Biochemist: This site on an expressed protein from Schizophyllum commune is mostly helical, with nonpolar side chains lying beside arginines and a histidine. How does a binder complement a surface that is both greasy and charged?

The target sequence: MFDMEEVARVATYALDRCGVLSDMRKIALCVRHALSREWALEALKNVCSRAQAVSVEEAKGMGAEMTALVAQVRERFICNGREESTLEEIVRNVMLQ

The starting 63-residue minibinder: SQRELIYGALFTVKKLNQLLDRFVRDVRASGISEGEKEEKIRAAQKRLNFLASIKEELLAGLN

The two are predicted to dock like this:
């Protein structure tokens, strides 16, 4: 039986193994193609914890909703003193319900 | 090497693209309703668009 979810799983796995995606490119693909945010979890954690804020070009690539969610995670993370052990929980609570 | 993984991934993308093209052809030839055809073809087209994006990223990785 043909399985559309299997196509996405195989393609994302092959892509991940190559190591060609920057964190922002992975998030942009996730938003553009409505992929699982779980697939982009590590990329989301990296962008939400990095020193540099999302640039205008990056915001255009991931869209207004994701930009706002990233900003919310970054705000909570900064406000709790950048406690690394809380980062994934914050990301999951804000983005992966 | 990274180049070998990229070429392997491009081959995988090519095979998945062929499977989706065949699926669309089979759906169009099937006896299911026009509404079901439109739904299945739209889902396949979304996956084809995704594979096109993947191909772009892989090709960029070779340069």
């Amino acid at each position: 039986m043909f399985d559309m979810e299997e196509v996405a799983r195989v393609a994302t796995y092959a892509l991940d193994r190559c190591g060609v995606l920057s964190d922002m490119r992975k998030i942009a693909l996730c938003v553009r193609h409505a992929l699982s945010r779980e697939w982009a979890l590590e990329a989301l954690k990296n962008v939400c914890s990095r020193a540099q804020a999302v640039s205008v070009e990056e915001a255009k690539g991931m869209g207004a909703e994701m930009t706002a969610l990233v900003a919310q995670v970054r705000e909570r993370f900064i406000c709790n003193g950048r406690e690394e052990s809380t980062l994934e929980e914050i990301v999951r609570n804000v983005m992966l319900q | 090497s990274q180049r070998e993984l990229i070429y392997g991934a491009l081959f995988t993308v090519k095979k998945l693209n062929q499977l989706l093209d065949r699926f669309v052809r089979d759906v169009r030839a099937s006896g299911i309703s026009e509404g079901e055809k439109e739904e299945k073809i739209r889902a396949a087209q979304k996956r084809l668009n995704f594979l096109a994006s993947i191909k772009e990223e892989l090709l960029a990785g070779l340069n």

Structural biologist: We can judge each round of binder edits against the best design so far, the reference. All structures and outcomes here are computed, not measured, and real binding may differ.

Biochemist: Is R47→M, in the binder's second helix, going to bind the target worse?

Structural biologist: No, it is predicted to bind better, and becomes the reference. Arginine touches target M4 and hydrogen-bonds to its backbone. Methionine gives up that bond but lies against target M4, V7 and A8, so this patch probably prefers a nonpolar partner.

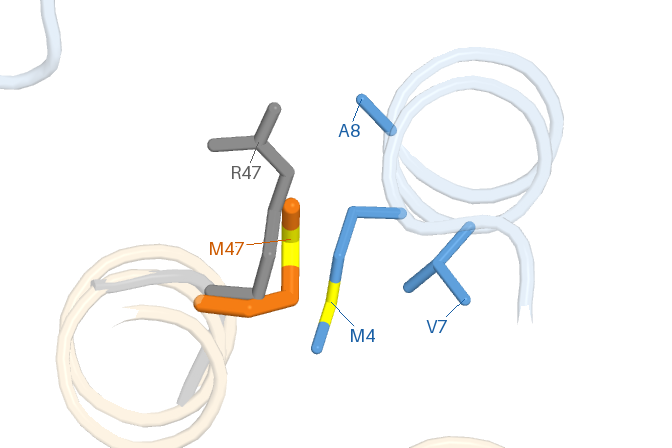
R47→M beside target M4, V7 and A8, with the old side chain gray, the new one orange and target residues blue. Here and below, any dashes link polar atoms that lie close in one sampled model; the text counts only contacts that most of the models share.

Biochemist: Does S53→D, on the same helix, tighten or loosen the modelled complex?

Structural biologist: Neither appreciably, so serine stays. Both residues hydrogen-bond to target H33. Aspartate adds a salt bridge to target R32 but loses the packing against H33, and these may offset each other.

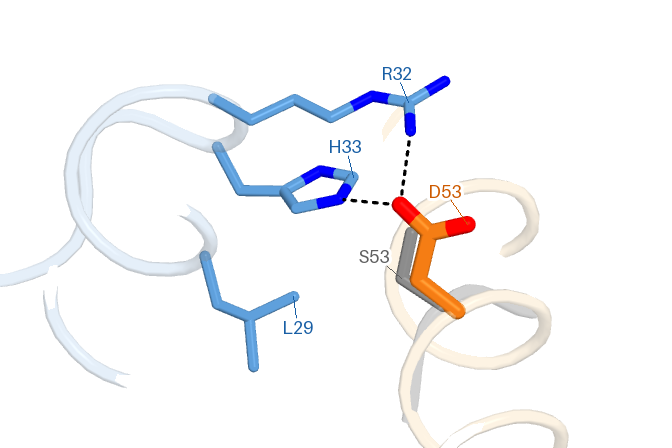
S53→D with target L29, R32 and H33.

Biochemist: How would you categorise I6→M, in the first helix, together with F50→Y, in the second?

Structural biologist: As affinity-reducing, in the prediction. Methionine keeps isoleucine's contacts with target C18 and V20. Tyrosine still meets target H33 and L35, but hydrogen-bonds to T12 instead of packing against it. Burying a hydroxyl may be costly, though either edit could be responsible.

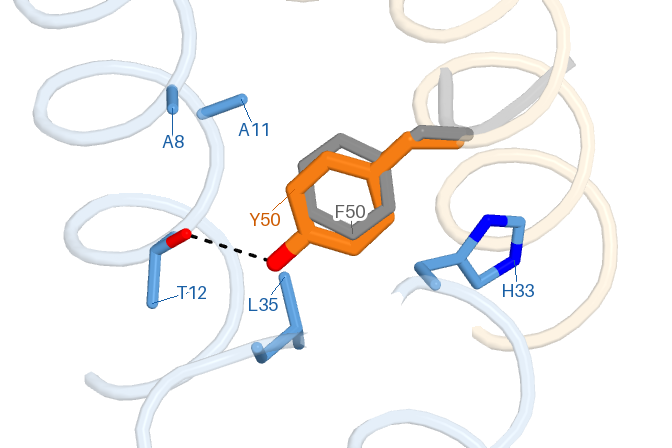
F50→Y near target T12, H33 and L35.

Biochemist: With L19→M, in the first helix, and F50→L, would the binder hold on more firmly?

Structural biologist: Yes, a firmer hold is expected, and both edits join M47 in the reference. Binder residue 19 touches target F2 either way. Leucine 50 keeps target H33 and L35 and exchanges T12 for A8, while binder I54 picks up T12. The smaller side chain may let the helix settle better, but the credit belongs to the pair.

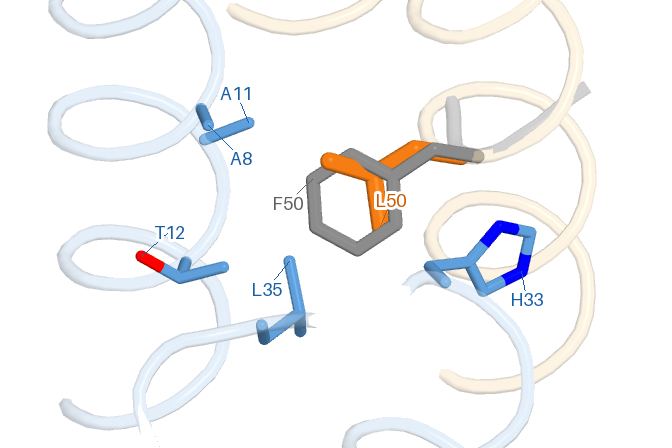
F50→L among target A8, T12, H33 and L35.

Biochemist: Would L16→M with L51→R, one on each helix, be preferred over the reference?

Structural biologist: No, the reference is predicted to bind far better. Binder L16 spans target V7, V10 and A11, whereas methionine reaches only V7, and binder M47 loses its own V7 contact. Binder L51 grazes target A11, and arginine finds no lasting partner. Thinner packing and an unpaired charge could both contribute.

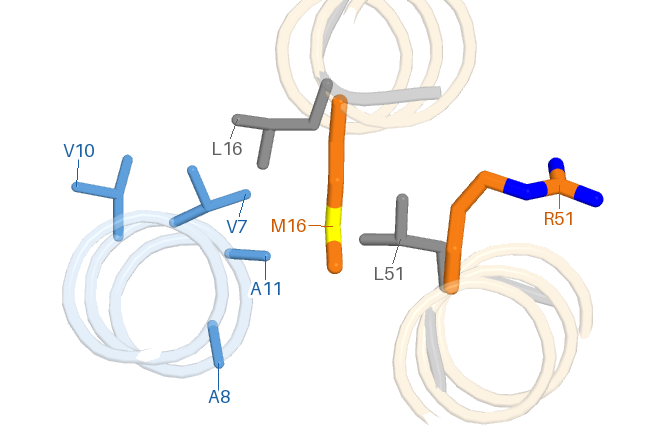
L16→M and L51→R with target V7, A8, V10 and A11.

Biochemist: Gain, loss or no change from M19→I with F23→Y, both on the first helix?

Structural biologist: Essentially no change in predicted binding, so neither is kept. Isoleucine still meets target F2, and tyrosine, like phenylalanine, meets target F2 and M4. This end seems to tolerate conservative swaps.

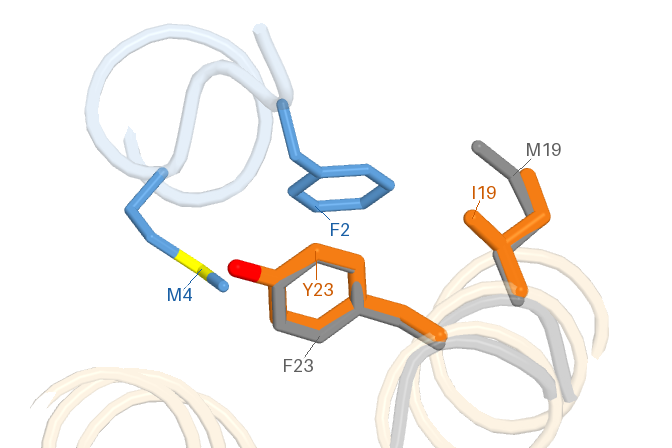
M19→I and F23→Y beside target F2 and M4.

Biochemist: Is A43→G with S53→P, both in the second helix, going to bind worse?

Structural biologist: Yes, far worse by prediction. In the reference, alanine brushes target M4 and serine hydrogen-bonds to target H33, but the variant cannot be placed reliably on the target. Glycine adds flexibility and proline removes a backbone hydrogen bond, so a disrupted helix is plausible.

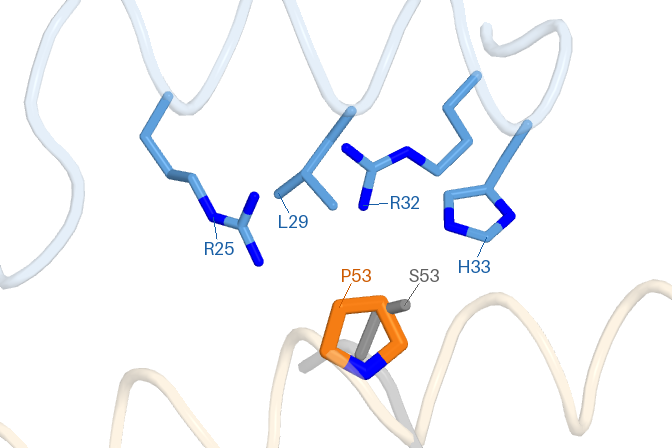
S53→P with target R25, L29, R32 and H33.

Biochemist: Does A43→L alone tighten or loosen the complex?

Structural biologist: Neither; modelled binding is about the same, and alanine stays. Despite its size, leucine also only skims target M4, so the extra bulk appears to add little.

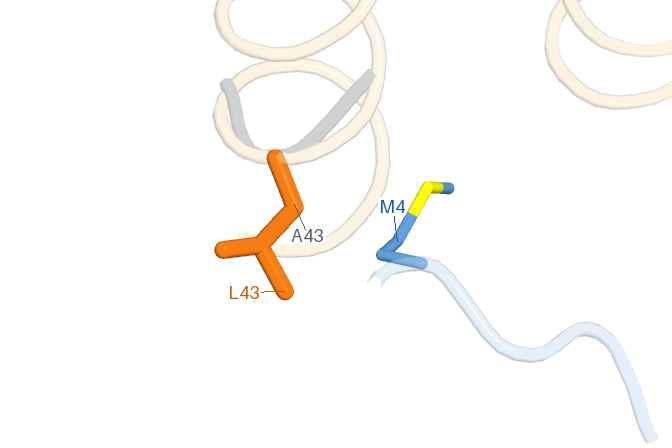
A43→L next to target M4.

Biochemist: Is F23→E with I54→P affinity-enhancing, affinity-reducing or neutral?

Structural biologist: Strongly affinity-reducing, as computed. Glutamate leaves target F2 and M4 for M1. Proline, within the second helix, retains target A11 and L15 but loses T12. Contacts shift elsewhere too, with binder L16 trading target A11 for F2. Both a charge on a greasy patch and a distorted helix are possible causes.

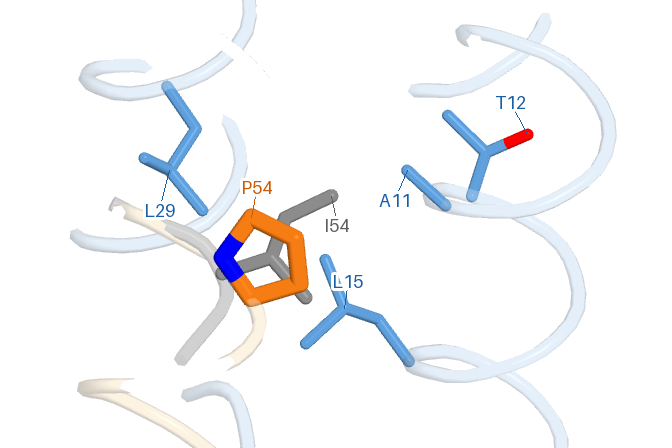
I54→P among target A11, T12, L15 and L29.

Biochemist: Given L16→A and, on the second helix, E57→L, would the binder grip more firmly?

Structural biologist: No, far less firmly in the model. Alanine scarcely reaches target V7 and loses V10 and A11, while binder M47 loses target V7 and A8. Leucine 57 touches target L15 and L29, giving up glutamate's contact with L21 and salt bridge to R25. The new packing apparently cannot repay those losses.

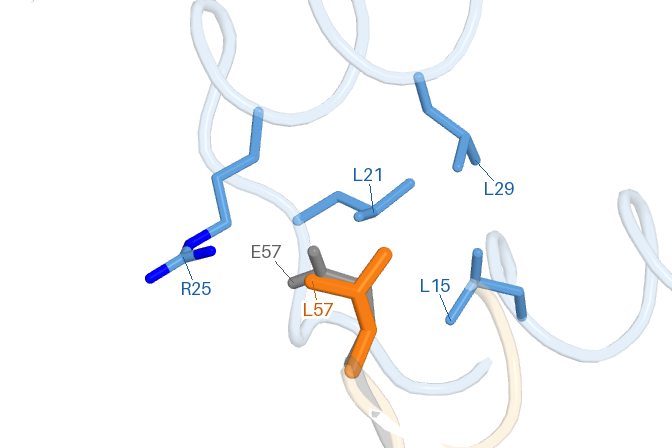
E57→L with target L15, L21, R25 and L29.

Biochemist: Would M47→F be preferred for engaging the target?

Structural biologist: No, neither is predicted to bind better, so methionine remains. The ring keeps target M4 and A8 and swaps V7 for E5, while binder L51 takes up V7. Either nonpolar side chain seems to serve here.

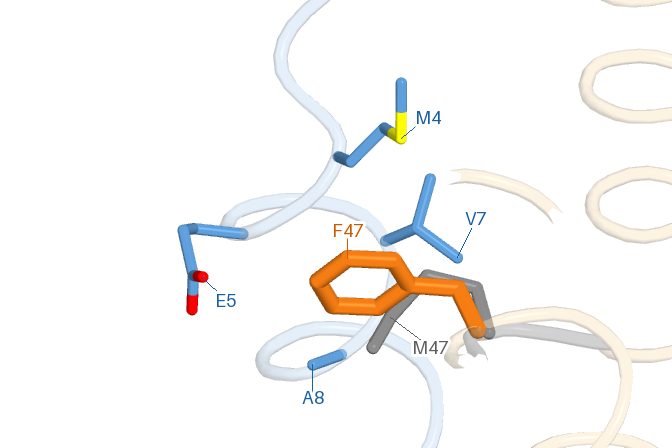
M47→F beside target M4, E5, V7 and A8.

Biochemist: Gain, loss or no change from L50→E?

Structural biologist: A large predicted loss. Leucine nestles against target A8, H33 and L35, whereas the glutamate variant has no dependable bound arrangement. The likely cost is stripping water from a carboxylate in a mostly nonpolar spot.

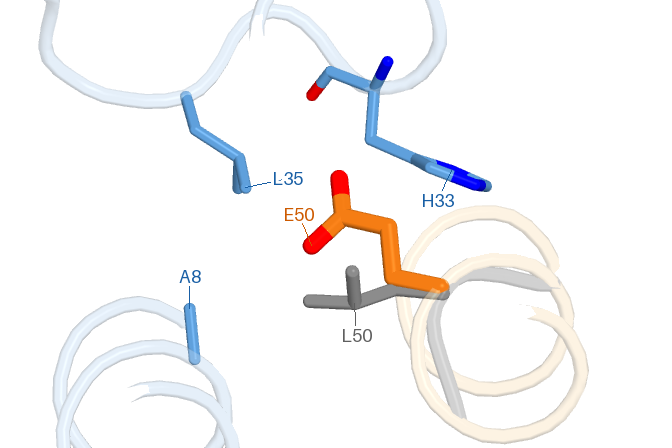
L50→E laid onto the earlier design's pose, with target A8, H33 and L35.

Biochemist: Is L16→V with E57→H going to bind worse?

Structural biologist: Yes, it is expected to bind far worse. The shorter valine keeps target V7 but misses V10 and A11. Histidine maintains contact with target L21 without the salt bridge to R25. Either loss might matter.

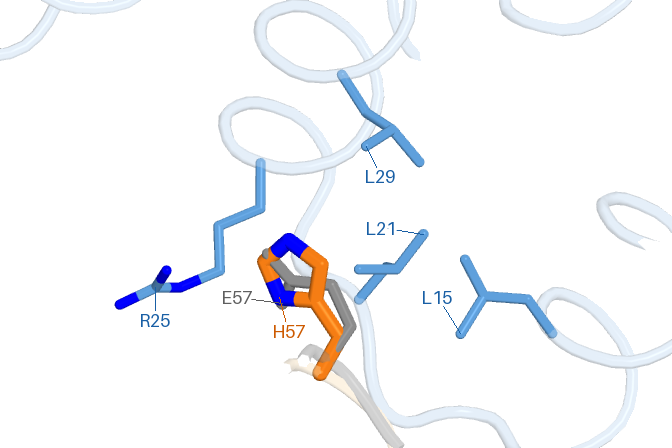
E57→H near target L15, L21, R25 and L29.

Biochemist: Does A44→P with M47→F tighten or loosen the modelled complex?

Structural biologist: It loosens it. Proline rests against target M4, which alanine hardly reaches, and phenylalanine keeps target M4 and A8 but not V7. Since M47→F alone is about neutral, suspicion falls on proline straining the second helix.

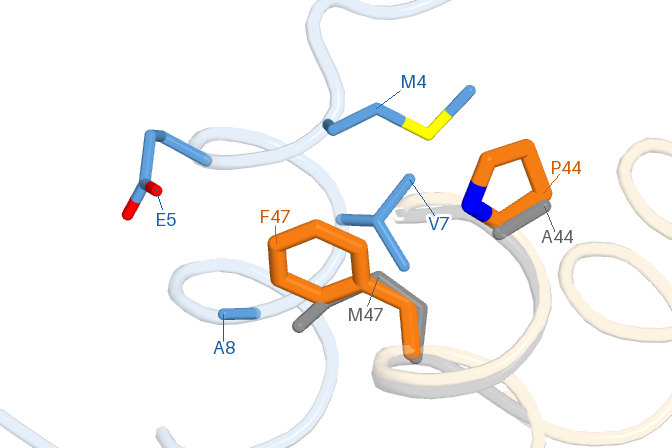
A44→P and M47→F with target M4, E5, V7 and A8.

Biochemist: Which category fits L20→F, on the first helix, with E57→A?

Structural biologist: Affinity-reducing, by prediction. Residue 20 keeps target M4 but moves from F2 to V7. Binder L16 loses target V10 and A11, and binder F23 loses target M4, suggesting that the ring crowds its neighbours. Alanine also forfeits the salt bridge to target R25, so the blame cannot be assigned to one edit.

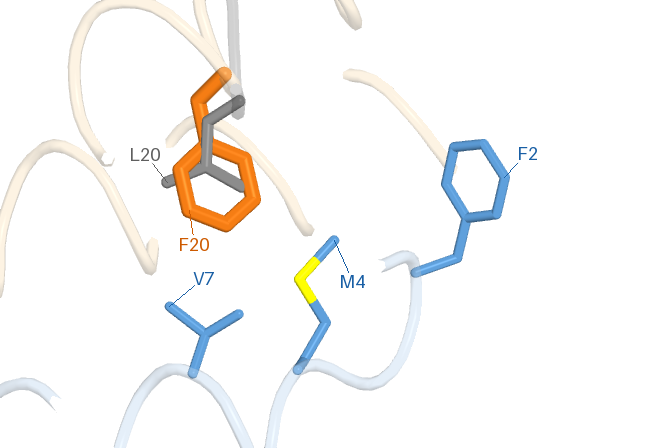
L20→F beside target F2, M4 and V7.

Biochemist: With A9→G, in the first helix, and L50→I, would the hold be firmer?

Structural biologist: No, the computed hold is much weaker. Glycine all but loses alanine's contact with target A14, and isoleucine keeps target H33 and L35 but not A8. Both also favor helices less than the residues they replace, which may compound the poorer fit.

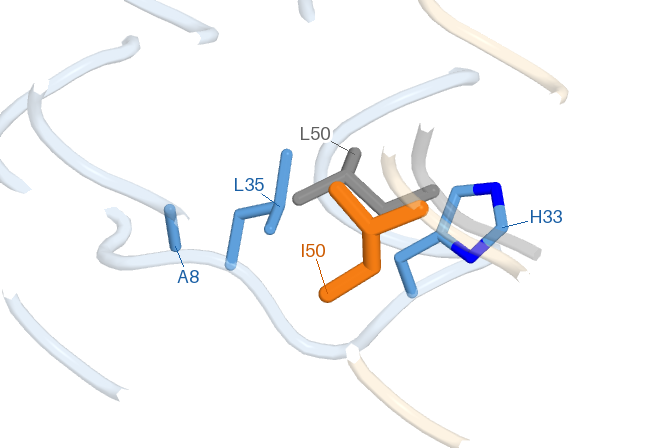
L50→I with target A8, H33 and L35.

Biochemist: Would L16→V with N49→D, on the second helix, be preferred over the reference?

Structural biologist: No, the reference is predicted to bind better. Valine again keeps only target V7, while residue 49 just grazes target H33 in either form. That points toward the lost leucine packing, though the added charge may contribute.

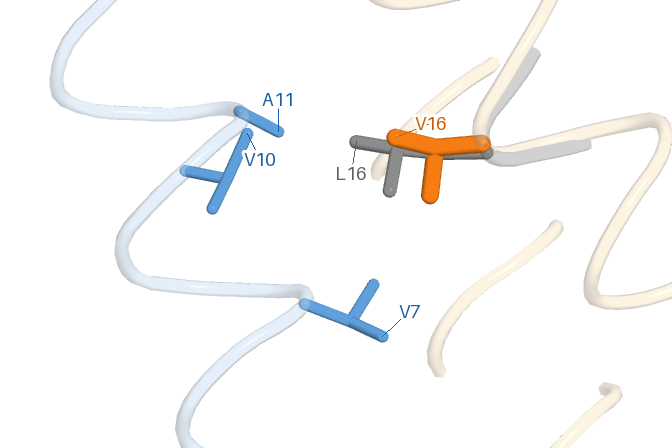
L16→V beside target V7, V10 and A11.

Biochemist: Which design comes out best overall?

Structural biologist: The one carrying L19→M, R47→M and F50→L. It is predicted to bind far better than the start, with a confidently modelled interface.

Its sequence: SQRELIYGALFTVKKLNQMLDRFVRDVRASGISEGEKEEKIRAAQKMLNLLASIKEELLAGLN

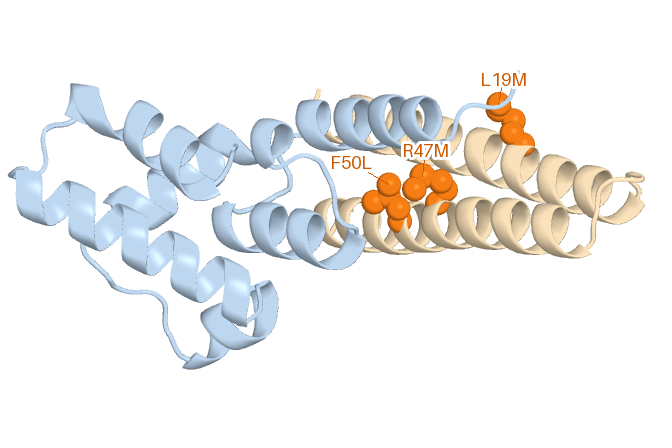
The final complex, with the target pale blue, the binder pale orange and the side chains changed by L19→M, R47→M and F50→L as orange spheres.

Biochemist: So what does this target want from a binder?

Structural biologist: The predictions favor two intact helices presenting well-fitted nonpolar side chains. On the first, binder L16 spans target V7, V10 and A11, and every variant replacing it fares worse, though always alongside another edit. Binder M19, L20 and F23 cover the patch around target F2 and M4, while binder L5, I6 and A9 line the stretch from target A14 to V20.

On the second helix, the model favors methionine or phenylalanine at 47, leucine at 50, and keeping I54 and L58 against target L15. The best design also retains polar links from binder Q2 to the target C18 backbone, binder S53 to target H33, and binder E57 to target R25, although an extra salt bridge from position 53 brings no clear gain. The predictions argue against a negative charge at 50 and, on the evidence of paired edits, against proline or glycine within the helices.